# Reading a Binding Site: A Nanobody Against Clostridial Acylphosphatase

A tryptophan sits on a loop of this target, its broad aromatic face next to an acidic neighbour. The target is an acylphosphatase from Clostridia, from a family of small enzymes that split acyl phosphates. The binder is a nanobody, which meets its target mainly through three loops, CDR1 to CDR3. Every structure and outcome here is computed by a model, not measured at the bench.

Target sequence: MKIRKKLVFYGEVQGVGFRYRAYYIAQSLDLAGWVYNRWDGNVEMEVEGEQTAITSLIARLKTAPFLRIDRVEQEEIPVKNESGFRVMD

Starting nanobody: QVQLQESGGGLVQAGGSLRLSCAASGITISTLLLAWYRQTPGKQRERIAIIASRGRTKYVDSVKGRFTISRDDAKNTMYLQMNSLIPEDTAVYYCNLLDRSPGDGINFWGRGTQVTVSS

Predicted complex (target, then binder):
């Protein structure tokens, strides 16, 4: 079943390759959505696809060697039926 | 190789002003996002102000109207003008340089400078 989540990653998550890593992982898991560097130093993401794939994306980001994620806020939002995952600026 | 040197911190009375500088060497700042962070004891660093390469600025609400970030790309230096200081502004202030591209990974920090605001 397809779901969509809005995620906010708090921590030292900018300038450490987070958005590129998220893009690569999302592509490999067939997830749609986008990732964006917030002005406050955190990273915002919307991601759409299978719940297990979204869970895997978050887990892989948390274990990445160059990131320090302190907290992830998650909110389920309506699906948009998008294709592809993109880095927003 | 890359070095960031903050200066201008110190002790100041409430209502006073300070101007922080961050001089960069070993890297050209003109294409980078520049930021000031501050950290109080027992808390994580927070980003309080940014200035983009094209000059657009943003601030957290607690400093908006009182603090002004600026850049001088010719001098490879950024600044934080802090006016109307209050004791809650007491913190270590860090400069930060960031490449906005997702794959480049530029992220450099200064050593920090103490600002202490007495009541």
């Amino acid at each position: 079943m397809k779901i969509r989540k809005k995620l906010v990653f708090y921590g030292e998550v900018q300038g450490v390759g987070f958005r590129y890593r998220a893009y690569y992982i999302a592509q490999s898991l067939d997830l749609a959505g986008w990732v964006y560097n917030r002005w406050d130093g955190n990273v915002e993401m919307e991601v759409e696809g299978e719940q297990t794939a979204i869970t895997s994306l978050i887990a892989r980001l948390k274990t990445a060697p160059f990131l320090r994620i302190d907290r992830v806020e998650q909110e389920e939002i309506p699906v948009k039926n998008e294709s592809g995952f993109r880095v927003m600026d | 190789q890359v070095q960031l040197q903050e200066s201008g911190g110190g002790l100041v009375q409430a209502g006073g002003s300070l101007r922080l500088s961050c001089a960069a060497s070993g890297i050209t700042i003109s294409t980078l996002l520049l930021a000031w962070y501050r950290q109080t004891p027992g808390k994580q660093r927070e980003r309080i102000a940014i200035i983009a390469s094209r000059g657009r600025t943003k601030y957290v609400d607690s400093v908006k109207g009182r603090f002004t970030i600026s850049r001088d790309d010719a001098k490879n230096t950024m600044y934080l003008q802090m006016n109307s200081l209050i004791p809650e502004d007491t913190a270590v202030y860090y400069c930060n340089l960031l490449d906005r591209s997702p794959g480049d990974g530029i992220n450099f920090w200064g050593r920090g400078t103490q600002v202490t605001v007495s009541s």

Numbers run sequentially along each chain. The loop tryptophan is Trp39, and its acidic neighbour is Asp40. The model cannot place the starting nanobody reliably, so its contacts are unknown. Each variant is one change to the running best, the most favourably predicted design so far. Try to guess each answer before reading it.

## 1. P102F

Q: Is the P102F variant worth synthesizing if the goal is stronger predicted binding?

A: No, it is predicted to bind worse, and the running best stays as it is. Position 102 is in the binder's CDR3. The change swaps a compact, rigid proline for a large aromatic phenylalanine. Neither version has a reliable predicted position on the target, so the contacts cannot explain the result.

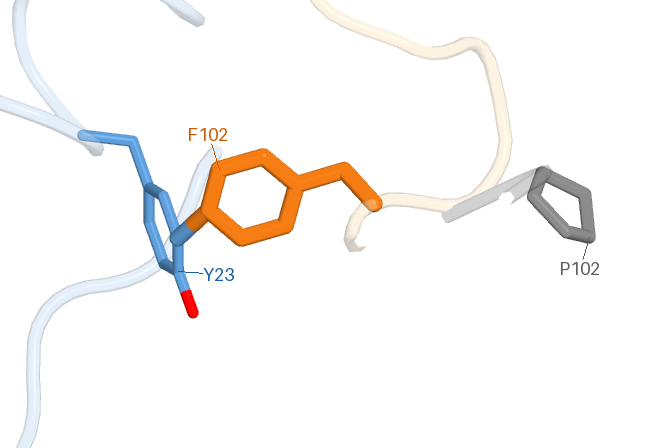
Close-up of P102F with the old binder laid onto the new pose: old side chain gray, new one orange, and the target's Tyr23 blue. Throughout, dashed lines are the polar contacts of just the one model drawn; the text follows the consensus of the predictions, so the two can differ.

## 2. L98V

Q: Is the binder predicted to bind better or worse after L98V?

A: Worse, by prediction, so Leu98 stays. This CDR3 change only trims a greasy side chain, leucine to the smaller valine. Again the model settles on no trustworthy placement before or after, and the cause stays open.

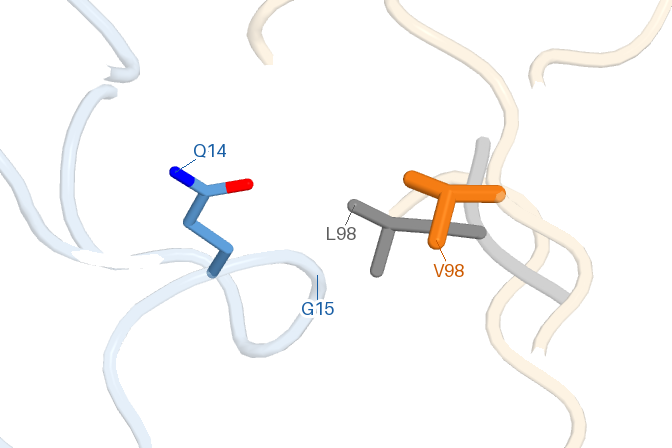
Close-up of L98V, with the target's Gln14 and Gly15 drawn.

## 3. T57W

Q: Does T57W give this binder better predicted affinity for the target than the running best has?

A: Yes, much better predicted affinity, and the variant becomes the running best. Position 57 is in CDR2, where a small polar threonine gives way to a large aromatic tryptophan. The old contacts are unknown; in the new model, the binder's Trp57 lightly touches the target's Trp39. Two aromatic side chains can suit each other, but so slight a contact does not account for so large a gain.

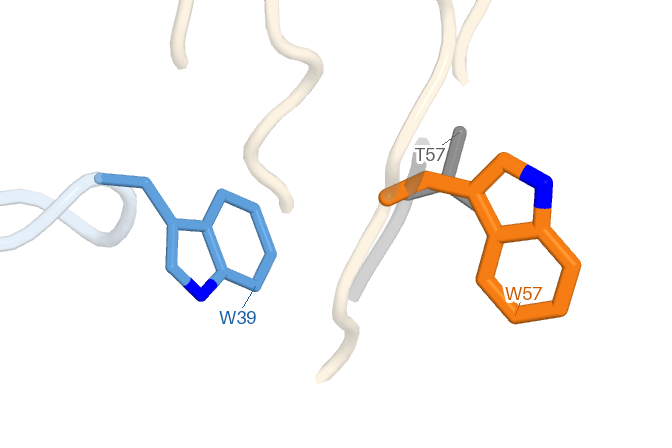
Close-up of T57W with the old binder laid onto the new pose, and the target's Trp39 drawn.

## 4. L32M

Q: Is L32M predicted to favour binding or disfavour it?

A: It favours it, by prediction, and the variant is the new running best. Position 32 is in CDR1, and neither leucine nor the more flexible methionine makes a lasting contact with the target. The differences lie elsewhere: the binder's Ile50 now packs against Trp39, and its Lys58 no longer sits close to the target's Arg38, which is also positive. Less repulsion between like charges may help, though how the change at 32 brings this about is unclear.

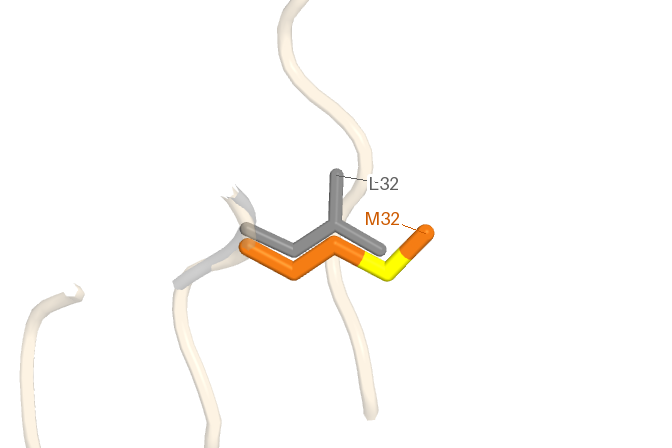
Close-up of L32M, where no target residue is close enough to be drawn.

## 5. A52D

Q: Is the predicted interaction with the target likely to be reinforced by A52D?

A: Yes, it is predicted to be reinforced, and this variant becomes the running best. Position 52 is in CDR2. Both the small alanine and the negatively charged aspartate pack against the target's Trp39, and no other contact is seen to change. The contacts therefore leave the predicted gain unexplained.

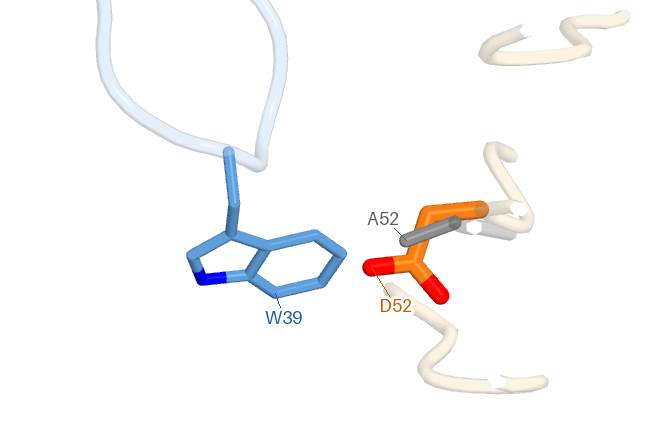
Close-up of A52D, with the target's Trp39 drawn.

## 6. G105H

Q: Does the G105H variant retain, exceed or fall short of the predicted binding of the running best?

A: It falls far short of it, by prediction, and Gly105 stays. In CDR3, glycine has no side chain and only grazes the target's Gly15. Histidine packs on Asn37 and hydrogen-bonds to it, while the binder's Arg100 gains a bond to that residue's backbone. The price is next door: Asp104 loses its hydrogen bonds to the backbone of Gly15, Val16 and Gly17. Histidine's added bulk probably disturbs that network, which the new bonds do not replace.

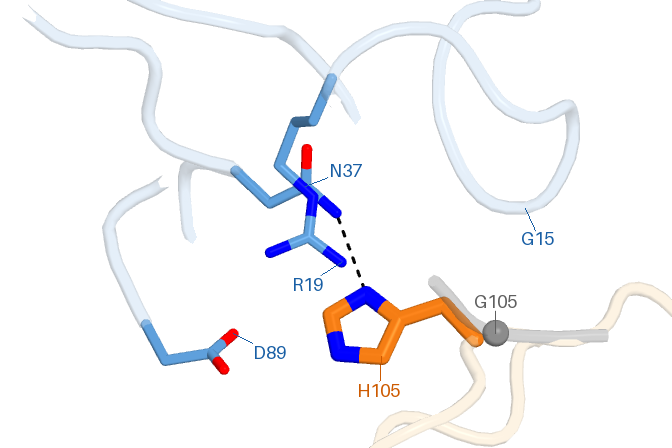
Close-up of G105H, with the target's Gly15, Arg19, Asn37 and Asp89 drawn.

## 7. R100L

Q: Is R100L worth making if the goal is stronger predicted binding?

A: No, it is predicted to bind much worse, so it is not carried forward. In CDR3, the side chain of Arg100 hydrogen-bonds to the target's Gln14 and to the backbone of Arg38 and Trp39, and it also packs on Trp39. Leucine only brushes Gln14 and Asn37. Elsewhere, the binder's Trp109 leaves the target's Glu12. The likely reason is that leucine's greasy side chain cannot form hydrogen bonds.

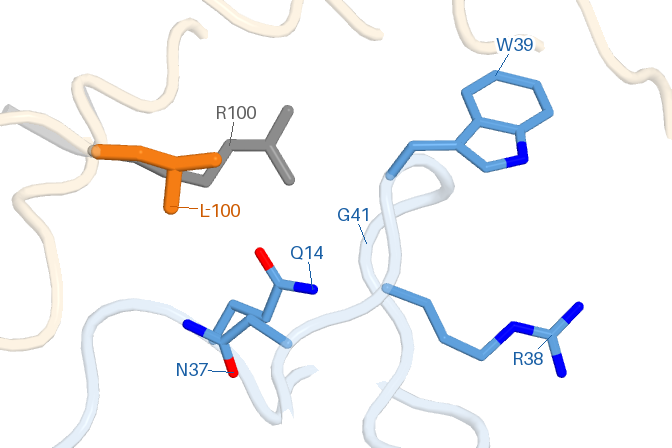
Close-up of R100L, with the target's Gln14, Asn37, Arg38, Trp39 and Gly41 drawn.

## 8. D52L

Q: Is the binder predicted to do better or worse after D52L?

A: Much worse, by prediction, and Asp52 is kept. This revisits the CDR2 position where aspartate packs on Trp39. With leucine, which is greasy and uncharged, the model no longer finds a placement it trusts. Position 52 seems to favour an acidic side chain, even beside an aromatic residue.

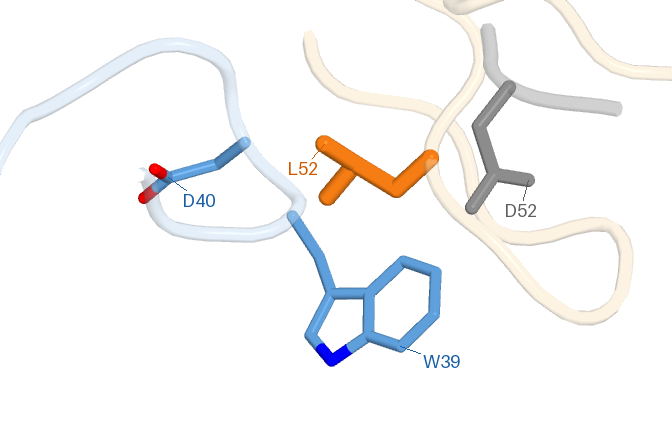
Close-up of D52L, with the target's Trp39 and Asp40 drawn.

## 9. I50E

Q: Does I50E give the binder better predicted affinity than the running best has?

A: No, far poorer affinity is predicted, and Ile50 stays. This greasy CDR2 side chain packs on the target's Trp39 and Asp40. Glutamate brings a negative charge to a spot beside the negative Asp40, and the model loses its reliable placement. Repulsion between the two acids is a plausible cause.

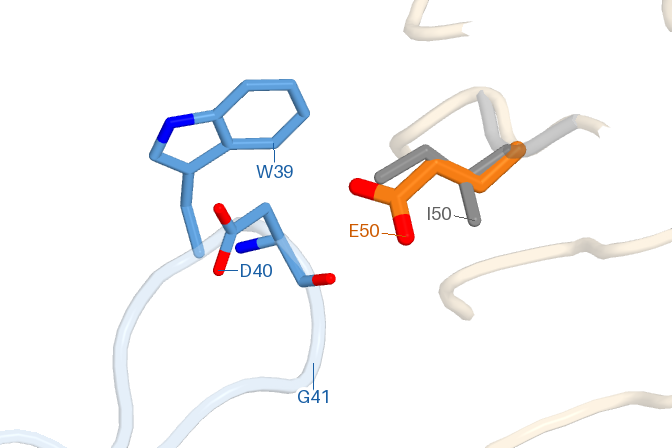
Close-up of I50E, the variant laid onto the earlier design's pose, with the target's Trp39, Asp40 and Gly41 drawn.

## 10. L33I

Q: Is L33I predicted to favour binding or disfavour it?

A: It disfavours it, by prediction, so the running best is unchanged. Leu33, in CDR1, lightly touches the target's Trp39, Asp40 and Gly41. Isoleucine packs more firmly on Trp39, and the binder's Arg47 now packs on Gly41. But Ile50 loses its packing on Trp39, and Arg100 trades a hydrogen bond to the backbone of Arg38 for one to the backbone of Asn37. Isoleucine is as greasy as leucine but differently branched, so shape may be what matters.

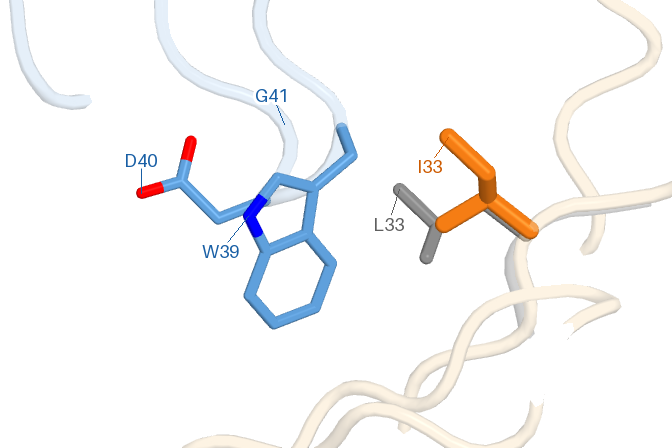
Close-up of L33I, with the target's Trp39, Asp40 and Gly41 drawn.

## 11. R100F

Q: Is the predicted interaction with the target likely to be reinforced by R100F?

A: No, it is predicted to be badly undermined, and Arg100 stays. Phenylalanine barely reaches Gln14, and arginine's hydrogen bonds and its packing on Trp39 are gone. There are compensations: the binder's Asn107 bonds to the backbone of Gly15, and its Arg45 moves away from the target's like-charged Arg68. Trp109, though, loses Glu12. An aromatic ring apparently cannot stand in for arginine's polar contacts.

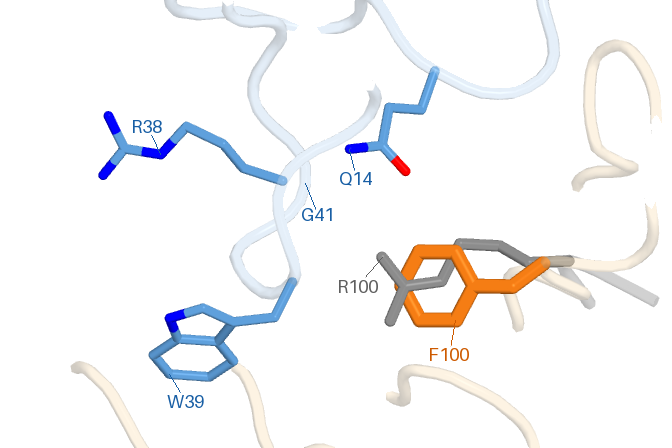
Close-up of R100F, with the target's Gln14, Arg38, Trp39 and Gly41 drawn.

## 12. L33T

Q: Does the L33T variant retain, exceed or fall short of the running best's predicted binding?

A: It falls short of it, by prediction, so Leu33 remains. Threonine, smaller and more polar, keeps only a light touch on Trp39. Ile50 again loses its packing there, and Arg100 its bond to the backbone of Arg38. Like isoleucine, threonine branches right beside the backbone, which may be what this position resists.

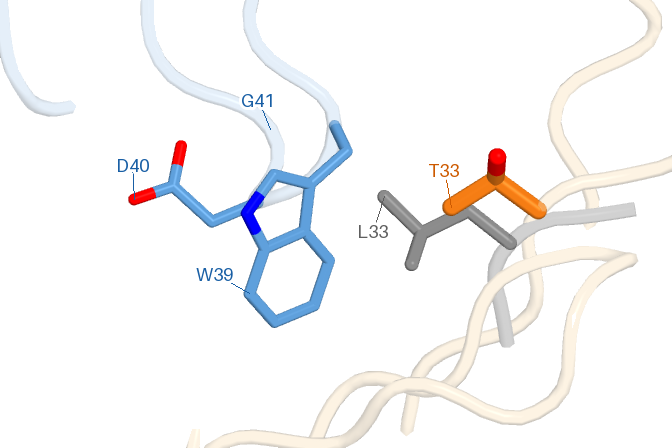
Close-up of L33T, with the target's Trp39, Asp40 and Gly41 drawn.

## 13. R56W

Q: Is R56W worth synthesizing if stronger predicted binding is the aim?

A: No, it is predicted to bind worse, and it is set aside. In CDR2, Arg56 packs on the target's Trp39, and so does the replacement tryptophan. The one visible loss is elsewhere, where Trp109 no longer packs on Glu12. Pairing two aromatic side chains is apparently not enough here; the missing positive charge may matter.

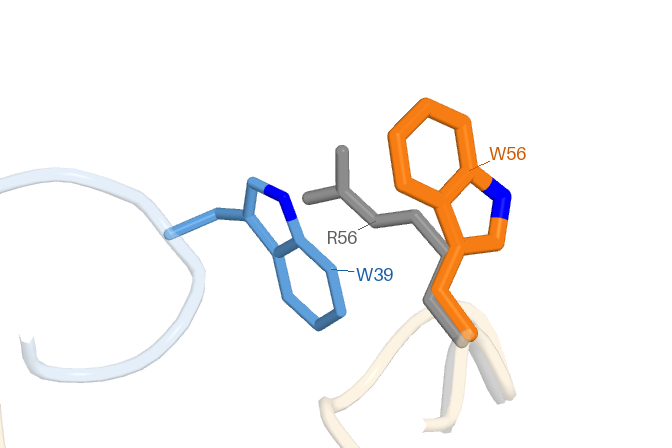
Close-up of R56W, with the target's Trp39 drawn.

## 14. I50F

Q: Is the binder predicted to bind better or worse after I50F?

A: Much worse, by prediction, so Ile50 stays. Phenylalanine still packs on Trp39 and Asp40, but its surroundings shift. Arg47 gives up hydrogen bonds to the backbone of Gly11 and to Asn42 for one to the backbone of Asp40. Lys58 leaves Trp39, while the backbone of Asp104 gains a bond to Asn37. Phenylalanine's extra bulk probably forces the rearrangement.

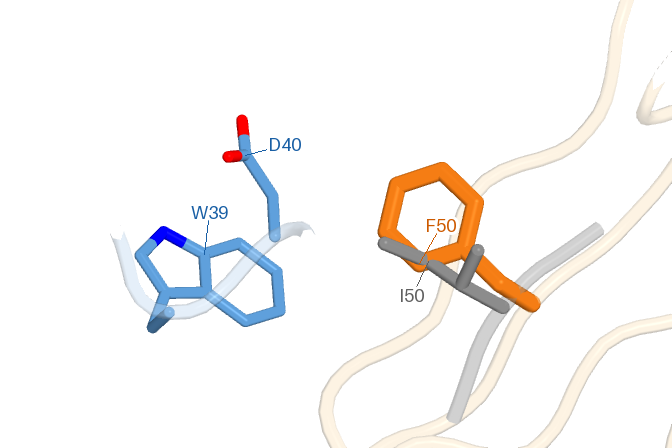
Close-up of I50F, with the target's Trp39 and Asp40 drawn.

## 15. R100I

Q: Does R100I give the binder better predicted affinity than the running best has?

A: No, much poorer affinity is predicted, and Arg100 is kept. Isoleucine just grazes Gln14; arginine's hydrogen bonds and its packing on Trp39 disappear, as does Trp109's contact with Glu12. As with leucine and phenylalanine, a side chain without hydrogen-bonding groups likely leaves polar partners unmet.

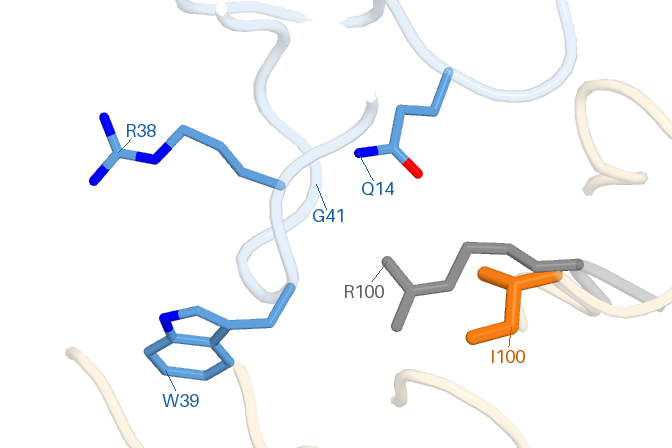
Close-up of R100I, with the target's Gln14, Arg38, Trp39 and Gly41 drawn.

## 16. R56A

Q: Is R56A predicted to favour binding or disfavour it?

A: It strongly disfavours it, by prediction, and Arg56 stays. Even the small alanine packs on Trp39. However, Arg47 loses its bond to the backbone of Gly11, and Trp109 its packing on Glu12, while the backbone of Asp104 gains a bond to Asn37. Alanine, like tryptophan, lacks arginine's charge, a shared loss that may explain both setbacks.

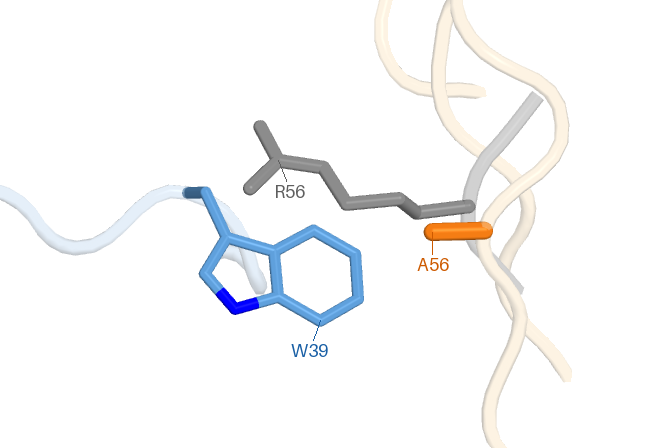
Close-up of R56A, with the target's Trp39 drawn.

## The best design

The overall best is the running best from variant 5, carrying T57W, L32M and A52D. Its predicted binding is far better than the start's.

Final nanobody: QVQLQESGGGLVQAGGSLRLSCAASGITISTMLLAWYRQTPGKQRERIAIIDSRGRWKYVDSVKGRFTISRDDAKNTMYLQMNSLIPEDTAVYYCNLLDRSPGDGINFWGRGTQVTVSS

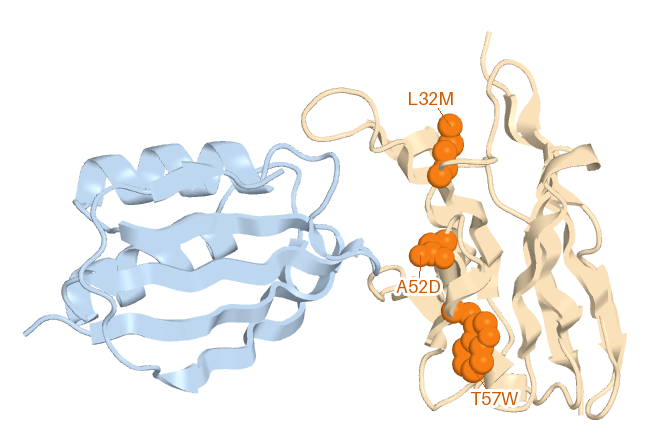
The whole final complex, target pale blue and binder pale orange, with the side chains that differ from the start as orange spheres.

## What this target wants from a binder

The predictions favor a CDR2 that gathers around Trp39. They prefer a mid-sized greasy side chain at 50 (isoleucine, not glutamate or phenylalanine), an acid at 52 and arginine at 56. Tryptophan at 57 brings a large predicted gain over threonine, though its light contact does not show why. Lys58 seems to suit the site too, packing on Trp39 and pairing its charge with Asp40.

In CDR3, the predictions want Arg100 to stay long, charged and able to hydrogen-bond; three greasy replacements all fare much worse. Asp104 bonds to the Gly15 to Gly17 loop and forms a salt bridge with Arg19, so its neighbour 105 is probably best left as glycine. In CDR1, leucine at 33 outdoes isoleucine and threonine, and methionine at 32 helps for reasons that remain unclear.

At the framework edge, Arg45 pairs with Glu12, and Arg47 bonds to Asn42 and the backbone of Gly11. These positions were never varied, so their value is inferred from contacts alone. Caution also applies to 98 and 102, where changes look unfavourable but were tried before any reliable placement existed.

What the predictions advise against, then, is a negative charge at 50, greasy side chains at 52 or 100, and bulk at 105. More contact with Trp39 is no guarantee either: several variants keep or strengthen it and are still predicted to bind worse.